Student: The target's only tryptophan sits on a strand at the binding site. What protein is this, and what are we binding to it?

Tutor: It is small ribosomal subunit protein bS6 from a Halanaerobiaceae bacterium, and the binder is a nanobody. All structures and binding effects here are computed, not measured.

Student: These are the sequences, numbered straight along each chain without an antibody scheme.

Target: MTRLYETAFVLRPDLEEEARDALLERIKGIITDNQGEIVEVDVWGNKKLAYEINKYDTGFYVIMTFKGGTALVKELERNFRILDGVLRSLVINKEG

Starting nanobody: EVQLVESGGGLVQAGGSLRLSCVASGIRVIENGLAWYRQPPGNERDWVATIMGTYIRYADSVKGRFTVSRDNAKNTLYLQMNSLEPEDTATYYCWDYDTDIWGQGTLVTVSS

The two are predicted to dock like this:
């Protein structure tokens, strides 16, 4: 069953632009490689954090809207836990 | 051990307001991605709201009426519910994205 999801994730603010772009393409690839369709990518950029995360007081926010199944969501969540440079992440099922 | 405890539910008239609390231990609410869900009687749990840092999202059915917030000193997640409708009647749960831990829920009944 394909549903609409939104993922929000926070990247290290000190990543070089090339490394950040590669990480973003890696995350997009997880979605497309697992039968997903990217609907929108909304890059918020650096935002001041209310408190530090691993000594960072800013984080680079990215919001992606995509369609996919629960297997894709689990794989995406698994990768967020192991990818270097991802400070925080979550996935919302927009349909329920 | 992670625990989430909801409170603040009760009986309220349509058009009224309630503020729900979710007191956490074992995690820090200001650091984690957290959500409110609700389960209407006889139905499945529905997503209500999510907060992670400056990222905040609401279900379409509650936008403009519900506000999520946090208090670091009390390690508490809040849900301010205004302009309540009978359709908002449900058991409300808080949930932590990182640990997949749910609270026990607090019942909200909105009378017409």
């Amino acid at each position: 069953m394909t549903r609409l999801y939104e993922t929000a994730f926070v990247l290290r603010p000190d990543l070089e632009e090339e490394a950040r772009d590669a990480l973003l393409e890696r995350i997009k690839g997880i979605i497309t490689d697992n039968q997903g369709e990217i609907v929108e990518v909304d890059v918020w950029g650096n935002k001041k954090l209310a408190y530090e995360i691993n000594k960072y007081d800013t984080g680079f926010y990215v919001i992606m809207t995509f369609k996919g199944g629960t297997a894709l969501v689990k794989e995406l969540e698994r990768n967020f836990r192991i990818l270097d440079g991802v400070l925080r992440s979550l996935v919302i099922n927009k349909e329920g | 051990e992670v625990q989430l405890v909801e409170s603040g539910g009760g009986l309220v008239q349509a058009g009224g307001s309630l503020r729900l609390s979710c007191v956490a231990s074992g995690i820090r609410v200001i650091e984690n991605g957290l959500a409110w869900y609700r389960q209407p009687p006889g139905n499945e749990r529905d997503w209500v709201a999510t907060i992670m840092g400056t990222y905040i999202r609401y279900a379409d059915s509650v936008k403009g009426r519900f506000t999520v917030s946090r208090d670091n000193a009390k390690n508490t997640l809040y849900l301010q519910m205004n302009s309540l409708e009978p359709e908002d009647t449900a058991t409300y749960y808080c949930w932590d994205y990182d640990t997949d831990i749910w609270g026990q829920g607090t019942l909200v009944t909105v009378s017409s």

Substitutions are always in the nanobody, and the partners we name for them belong to the target. What happens with Thr50→Met and Tyr55→Asp?

Tutor: Framing the interface's strands is CDR2, where Thr50 rests on Leu90 and Ile92, while Tyr55 hydrogen-bonds to Glu6 and touches Ala8, Trp44, Tyr61, Ile63, Leu90 and Ile92. The variant is predicted to bind much more weakly, with no reliable pose. Aspartate would put negative charge in a largely hydrophobic patch beside Glu6, though Met50 may also contribute.

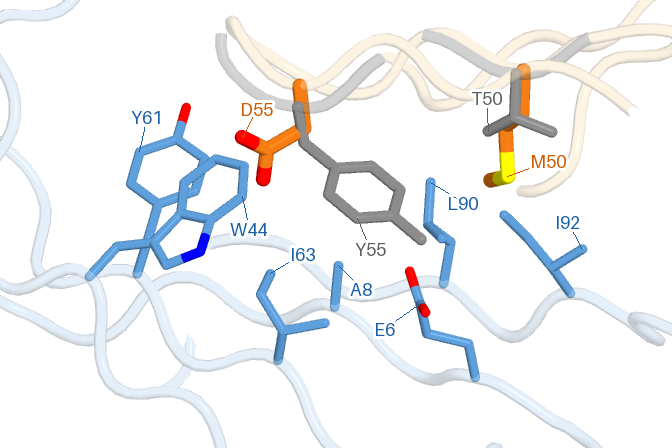
Tyr55→Asp and Thr50→Met laid onto the earlier pose near target Glu6, Trp44 and Leu90, with old side chains gray, new ones orange and target residues blue. Each close-up shows one of several predicted models, with close polar atoms joined by dashes; the discussion ignores those that don't recur across predictions.

Student: And Tyr97→Arg, in CDR3?

Tutor: Tyr97 lies against Leu90. Predicted binding is far weaker. Arginine still touches Leu90 and hydrogen-bonds to the Ser89 backbone, but binder Tyr55 loses Ile92. A flexible, charged chain probably covers leucine less well than a ring.

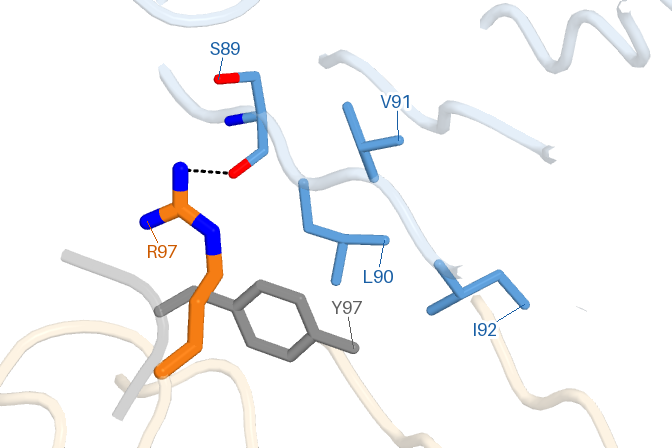
Tyr97→Arg beside target Ser89 and Leu90.

Student: What about Thr54→Ile with Asp100→Gly?

Tutor: Thr54 only grazes Trp44, Lys47, Lys48 and Tyr61, and Asp100 has no lasting partner. This pair is predicted to bind more tightly and becomes the current lead. Ile54 settles against Trp44, Lys47 and Tyr61, while Gly100 makes no steady contact. The added hydrophobic packing is the likelier cause, though the substitutions are not separated.

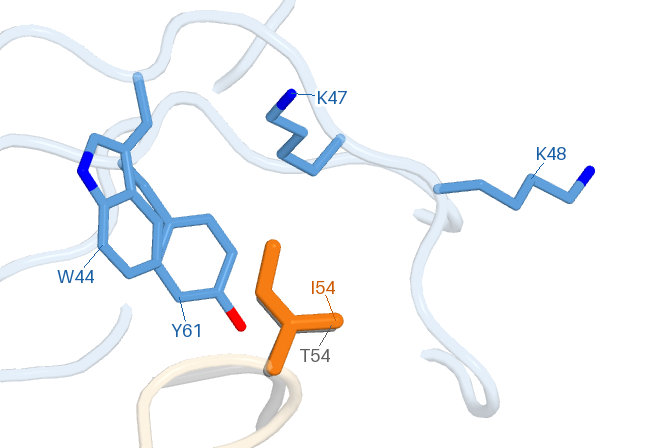
Thr54→Ile among target Trp44, Lys47, Lys48 and Tyr61.

Student: How does Tyr97→Ser fare?

Tutor: It removes the ring from Leu90, and the design is predicted to bind more weakly. Serine hardly reaches Ser89 or Leu90, and binder Tyr55 loses Leu90 and Ile92. The ring may help seat the neighbouring interface.

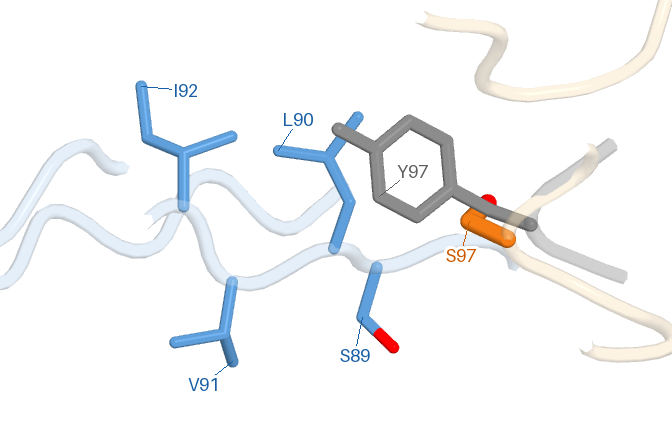
Tyr97→Ser near target Ser89 and Leu90.

Student: The next round combines Ile30→Trp, Met52→Ile and Tyr55→Phe.

Tutor: Ile30, in CDR1, touches Ala50 and Tyr51. Met52 touches Ala8, Arg88 and Leu90, and Tyr55 bonds to Glu6. Much weaker binding is predicted, and no dependable pose emerges. Phenylalanine lacks the hydroxyl for that bond, but either other substitution could matter too.

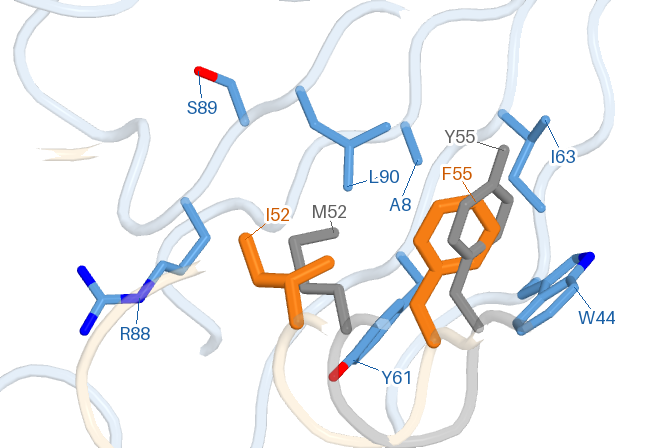
Tyr55→Phe and Met52→Ile near target Ala8, Trp44 and Leu90.

Student: And Glu31→Arg with Met52→Trp?

Tutor: Glu31 leans on Tyr51 and uses its backbone to bond to Tyr51 and Arg88, while Met52 covers Ala8, Arg88 and Leu90. Predicted binding is about unchanged, so the current lead stays. Arg31 keeps the Tyr51 packing and the Arg88 bond, and Trp52 adds Val10 and Ser89. There seems to be room for a larger hydrophobe at 52, although opposing effects could cancel.

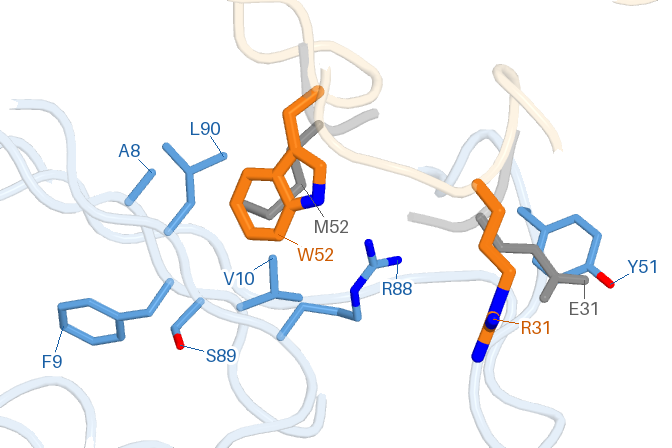
Met52→Trp and Glu31→Arg near target Val10, Tyr51, Arg88 and Leu90.

Student: What do Met52→Lys, Tyr55→Met and Asp98→Asn do?

Tutor: Met52 and Tyr55 share Ala8 and Leu90, whereas Asp98 has no steady partner. The trio is predicted to bind far more weakly and has no trustworthy pose. Lysine near Arg88 and the missing ring are both plausible costs.

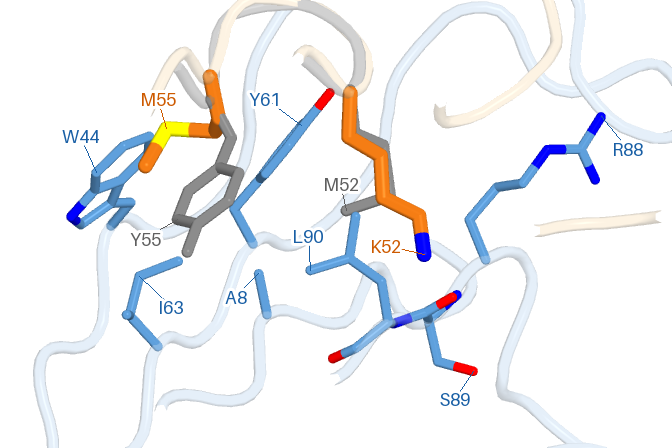
Tyr55→Met and Met52→Lys laid onto the earlier pose near target Trp44, Arg88 and Leu90.

Student: Suppose we take Glu31→Phe and Tyr55→Leu.

Tutor: Glu31 bonds to Tyr51 and Arg88, and Tyr55 spans Glu6 to Leu90. The prediction is much weaker binding. Phe31 preserves the old contacts. Leu55 touches Ala8, Trp44, Tyr61 and Ile63 but misses Glu6, Leu90 and Ile92, suggesting that hydrophobicity alone is insufficient there.

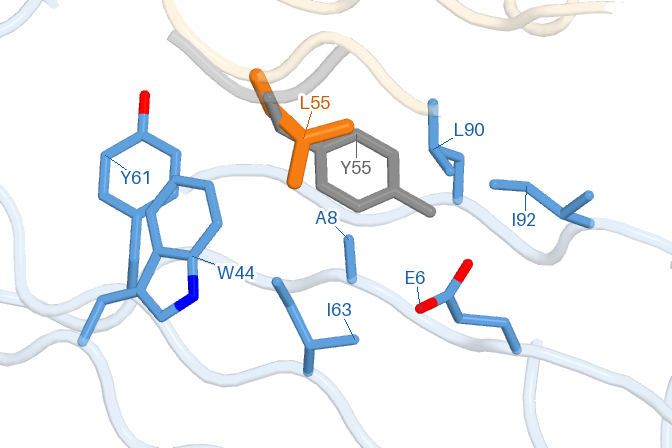
Tyr55→Leu among target Glu6, Trp44, Ile63 and Leu90.

Student: What about Gly53→Asp alone?

Tutor: Gly53 just brushes Tyr61. With aspartate, the nanobody is predicted to bind more tightly, making this the current lead. Asp53 packs against Leu49, Ala50 and Tyr61, and hydrogen-bonds to Tyr61 and the Ala50 backbone. It apparently fills a gap beside the target's loop and finds polar partners there.

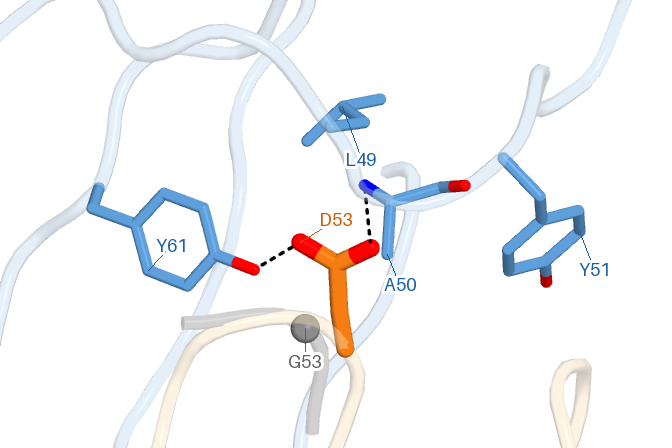
Gly53→Asp beside target Leu49, Ala50 and Tyr61.

Student: Then Met52→Val with Tyr55→Arg?

Tutor: Met52 meets Ala8, Arg88, Ser89 and Leu90, while Tyr55 bonds to Glu6 beside Trp44. Modelled binding becomes far weaker, and the pose is uncertain. Arginine could in principle pair with Glu6, but may suit the hydrophobic surroundings poorly, and valine shortens the reach at 52.

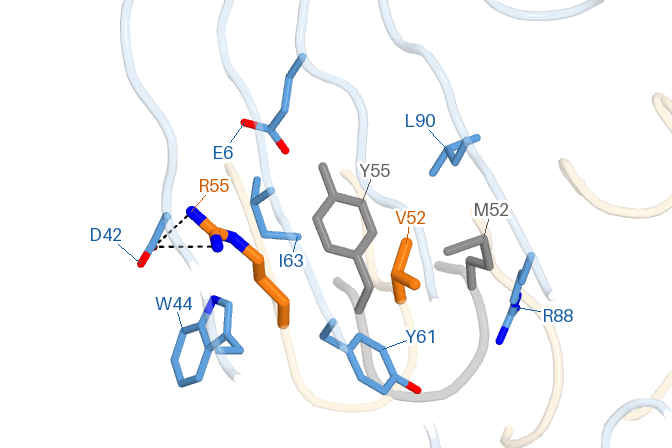
Tyr55→Arg and Met52→Val near target Glu6, Trp44 and Leu90.

Student: And Ile30→Val?

Tutor: Ile30 now touches just Tyr51. The variant is predicted to bind about as tightly, and is not carried forward. Valine touches Ala50 and Tyr51, so the extra carbon seems dispensable.

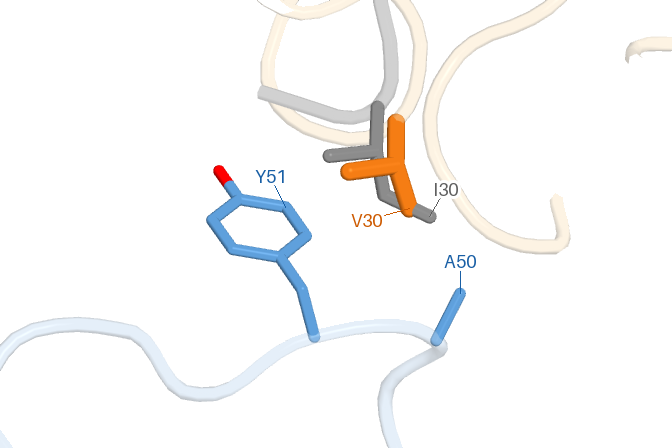
Ile30→Val beside target Ala50 and Tyr51.

Student: How about Met52→Glu and Asp53→Phe?

Tutor: Met52 lies over Ala8, Arg88, Ser89 and Leu90, and Asp53 bonds to Ala50 and Tyr61. Together they are predicted to bind more weakly. Glu52 gains a salt bridge to Arg88 and a bond to Tyr61, but loses Ala8 and Ser89. Phe53 rests on Lys48, Leu49 and Ala50 without hydrogen bonds. The new polar contacts evidently do not repay the losses.

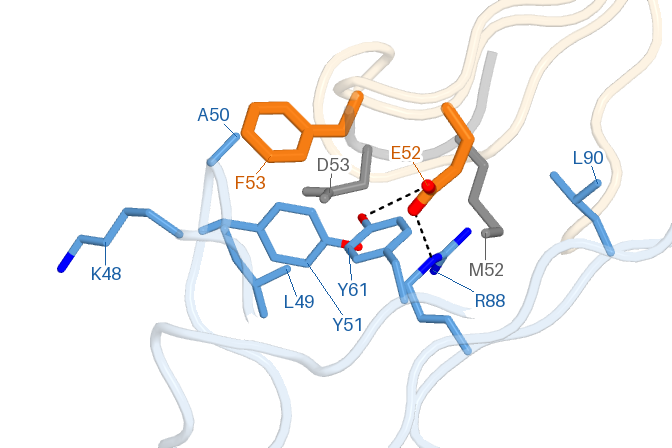
Met52→Glu and Asp53→Phe near target Ala50, Tyr61 and Arg88.

Student: This round has Ile30→Val, Leu34→Met and Met52→Leu.

Tutor: Ile30 touches Tyr51, Leu34 has no steady partner, and Met52 covers the patch from Ala8 to Leu90. Tighter binding is predicted, and all three enter the current lead. Leu52 contacts Val10, Arg88 and Leu90, and its backbone bonds to Tyr61. Binder Glu31 trades Tyr51 for Glu52, the Asn54 backbone and a salt bridge with Arg88, while binder Asp53 loses its Tyr61 bond. Val30 alone is neutral, which points toward Leu52, but Met34 could act indirectly.

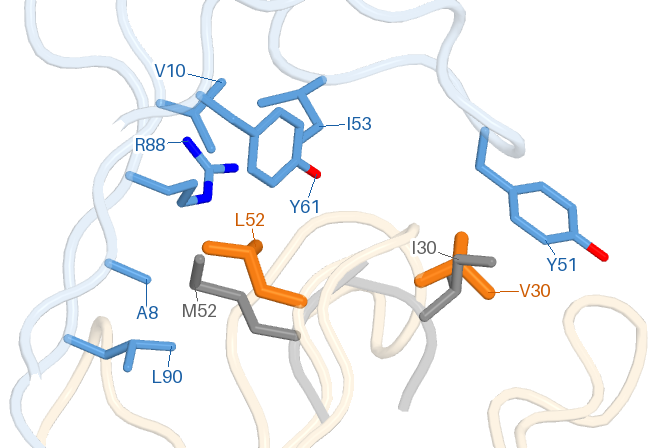
Met52→Leu and Ile30→Val near target Val10, Tyr51, Arg88 and Leu90.

Student: What follows from Val30→Ile with Ile54→Asp?

Tutor: Val30 touches Tyr51, and Ile54 sits against Trp44, Lys47 and Tyr61. The design is predicted to bind more weakly. Ile30 adds Ala50, but Asp54 scarcely meets Trp44, and binder Glu31 loses its salt bridge. Since isoleucine and valine seem interchangeable at 30, lost packing at 54 is the likelier cause.

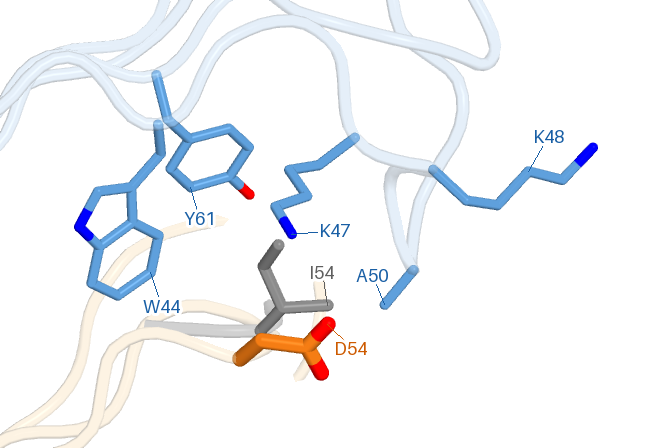
Ile54→Asp near target Trp44, Lys47 and Tyr61.

Student: And Asp53→Asn, Tyr55→Arg and Tyr97→Lys?

Tutor: Asp53 now bonds to the Ala50 and Tyr51 backbones, and both tyrosines touch Leu90. Predicted binding is much weaker, with no convincing pose. Replacing two rings with positive charges probably disrupts the hydrophobic contact, and Asn53 cannot be judged separately.

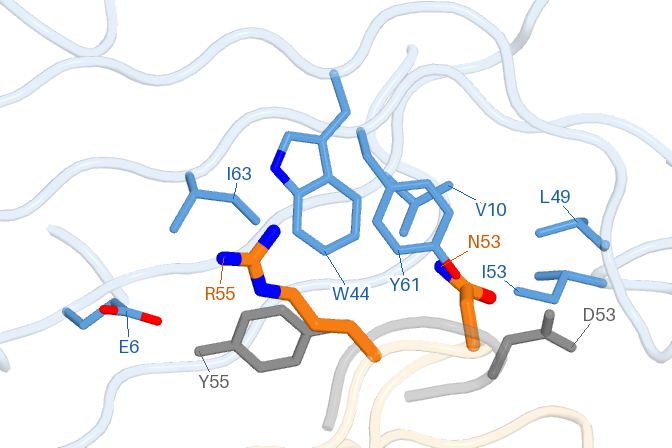
Tyr55→Arg and Asp53→Asn laid onto the earlier pose near target Glu6, Trp44 and Leu49.

Student: What of Ile54→Gln with Tyr55→Asp?

Tutor: Both original residues lean on Trp44 and Tyr61. The pair is predicted to bind far more weakly, and its placement is unresolved. Polar side chains would presumably cover those aromatics poorly.

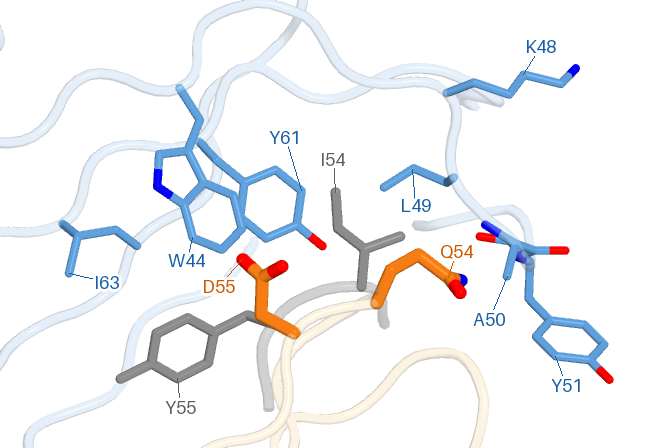
Tyr55→Asp and Ile54→Gln laid onto the earlier pose near target Trp44, Tyr61 and Ile63.

Student: And Leu52→Tyr, Asp53→Glu and Tyr55→Trp?

Tutor: Leu52 touches Val10, Arg88 and Leu90, Asp53 holds the loop backbone, and Tyr55 bonds to Glu6. Much weaker binding is predicted. Yet Tyr52 bonds to the Ser89 backbone, Glu53 forms a salt bridge with Arg88, and Trp55 keeps the Glu6 bond. Binder Glu31 loses several partners, but the contacts do not clearly explain so large a drop.

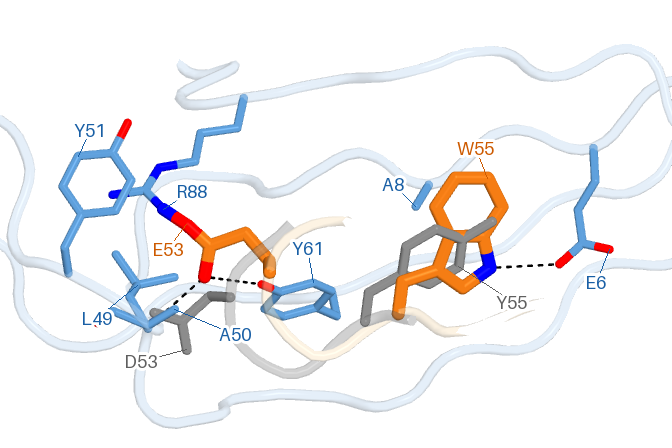
Tyr55→Trp and Asp53→Glu near target Glu6, Ala50 and Arg88.

Student: How do Asp53→Ile, Tyr55→Val and Asp98→Tyr fare?

Tutor: Asp53 bonds to Ala50 and Tyr51, Tyr55 to Glu6, and Asp98 only skims Arg88. This variant is predicted to bind much more weakly and lacks a credible pose. Neither isoleucine nor valine can make those side-chain hydrogen bonds, which may explain it.

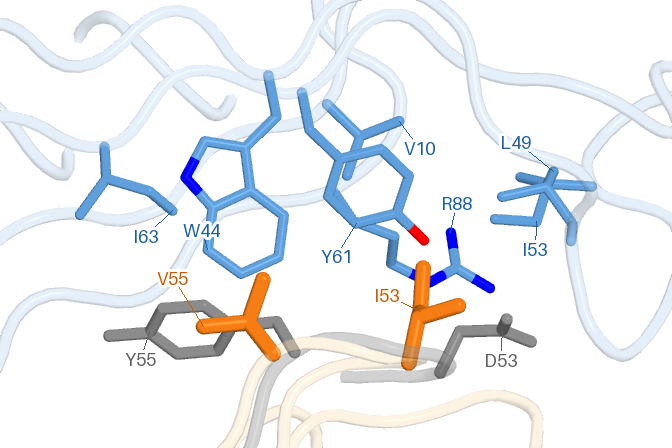
Tyr55→Val and Asp53→Ile laid onto the earlier pose near target Trp44, Leu49 and Tyr61.

Student: What about Val30→Phe with Glu31→Leu?

Tutor: Val30 touches Tyr51. Glu31 meets Glu52 and Ile53, bonds to the Asn54 backbone and pairs with Arg88. The prediction is far weaker binding. Phe30 still touches Tyr51, but Leu31 keeps only its backbone bond to Arg88, and binder Asn32 loses its own Arg88 bond. That polar network may matter now, though arginine at 31 is tolerated before it forms, and the bulk of Phe30 could also be responsible.

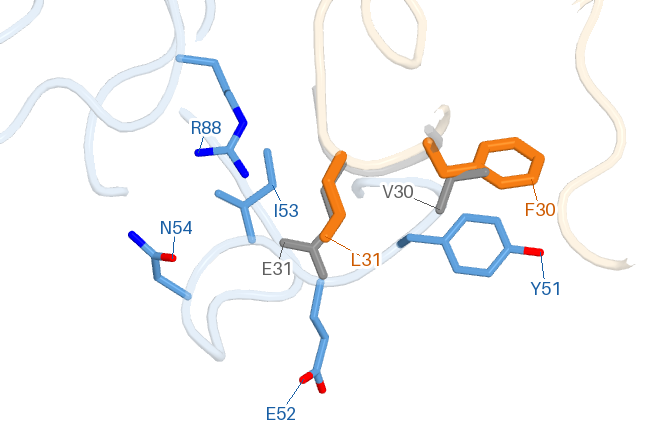
Glu31→Leu and Val30→Phe near target Tyr51, Asn54 and Arg88.

Student: Which design comes out best overall?

Tutor: The lead from round thirteen, which is predicted to bind much more tightly than the start, with a confidently modelled interface. It carries Ile30→Val, Leu34→Met, Met52→Leu, Gly53→Asp, Thr54→Ile and Asp100→Gly.

Final nanobody: EVQLVESGGGLVQAGGSLRLSCVASGIRVVENGMAWYRQPPGNERDWVATILDIYIRYADSVKGRFTVSRDNAKNTLYLQMNSLEPEDTATYYCWDYDTGIWGQGTLVTVSS

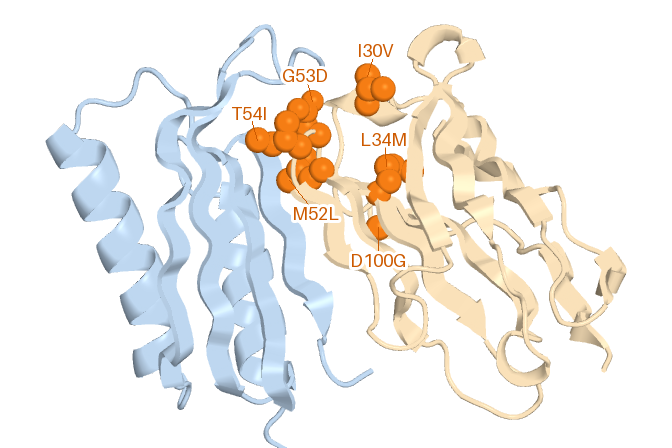
The final complex, with the target pale blue, the nanobody pale orange and side chains that differ from the start as orange spheres.

Student: So what does this target want from a binder?

Tutor: The predictions favor an interface carried mainly by CDR2. Tyrosine at 55 covers the hydrophobic strand surface while bonding to target Glu6. Every variant replacing it is predicted to bind much more weakly, although each also carries other substitutions. Beside it, the predictions favor a hydrophobe such as isoleucine at 54 against target Trp44, aspartate at 53 for the target's loop backbone, and leucine at 52 over target Val10 and Leu90.

Outside CDR2, they favor tyrosine at 97 on target Leu90, valine or isoleucine at 30 on target Tyr51, and, in the final arrangement, glutamate at 31 paired with target Arg88. They argue against charges at 52, 54 and 55, against serine or arginine at 97, and against trading hydrophobic packing for an extra hydrogen bond or salt bridge.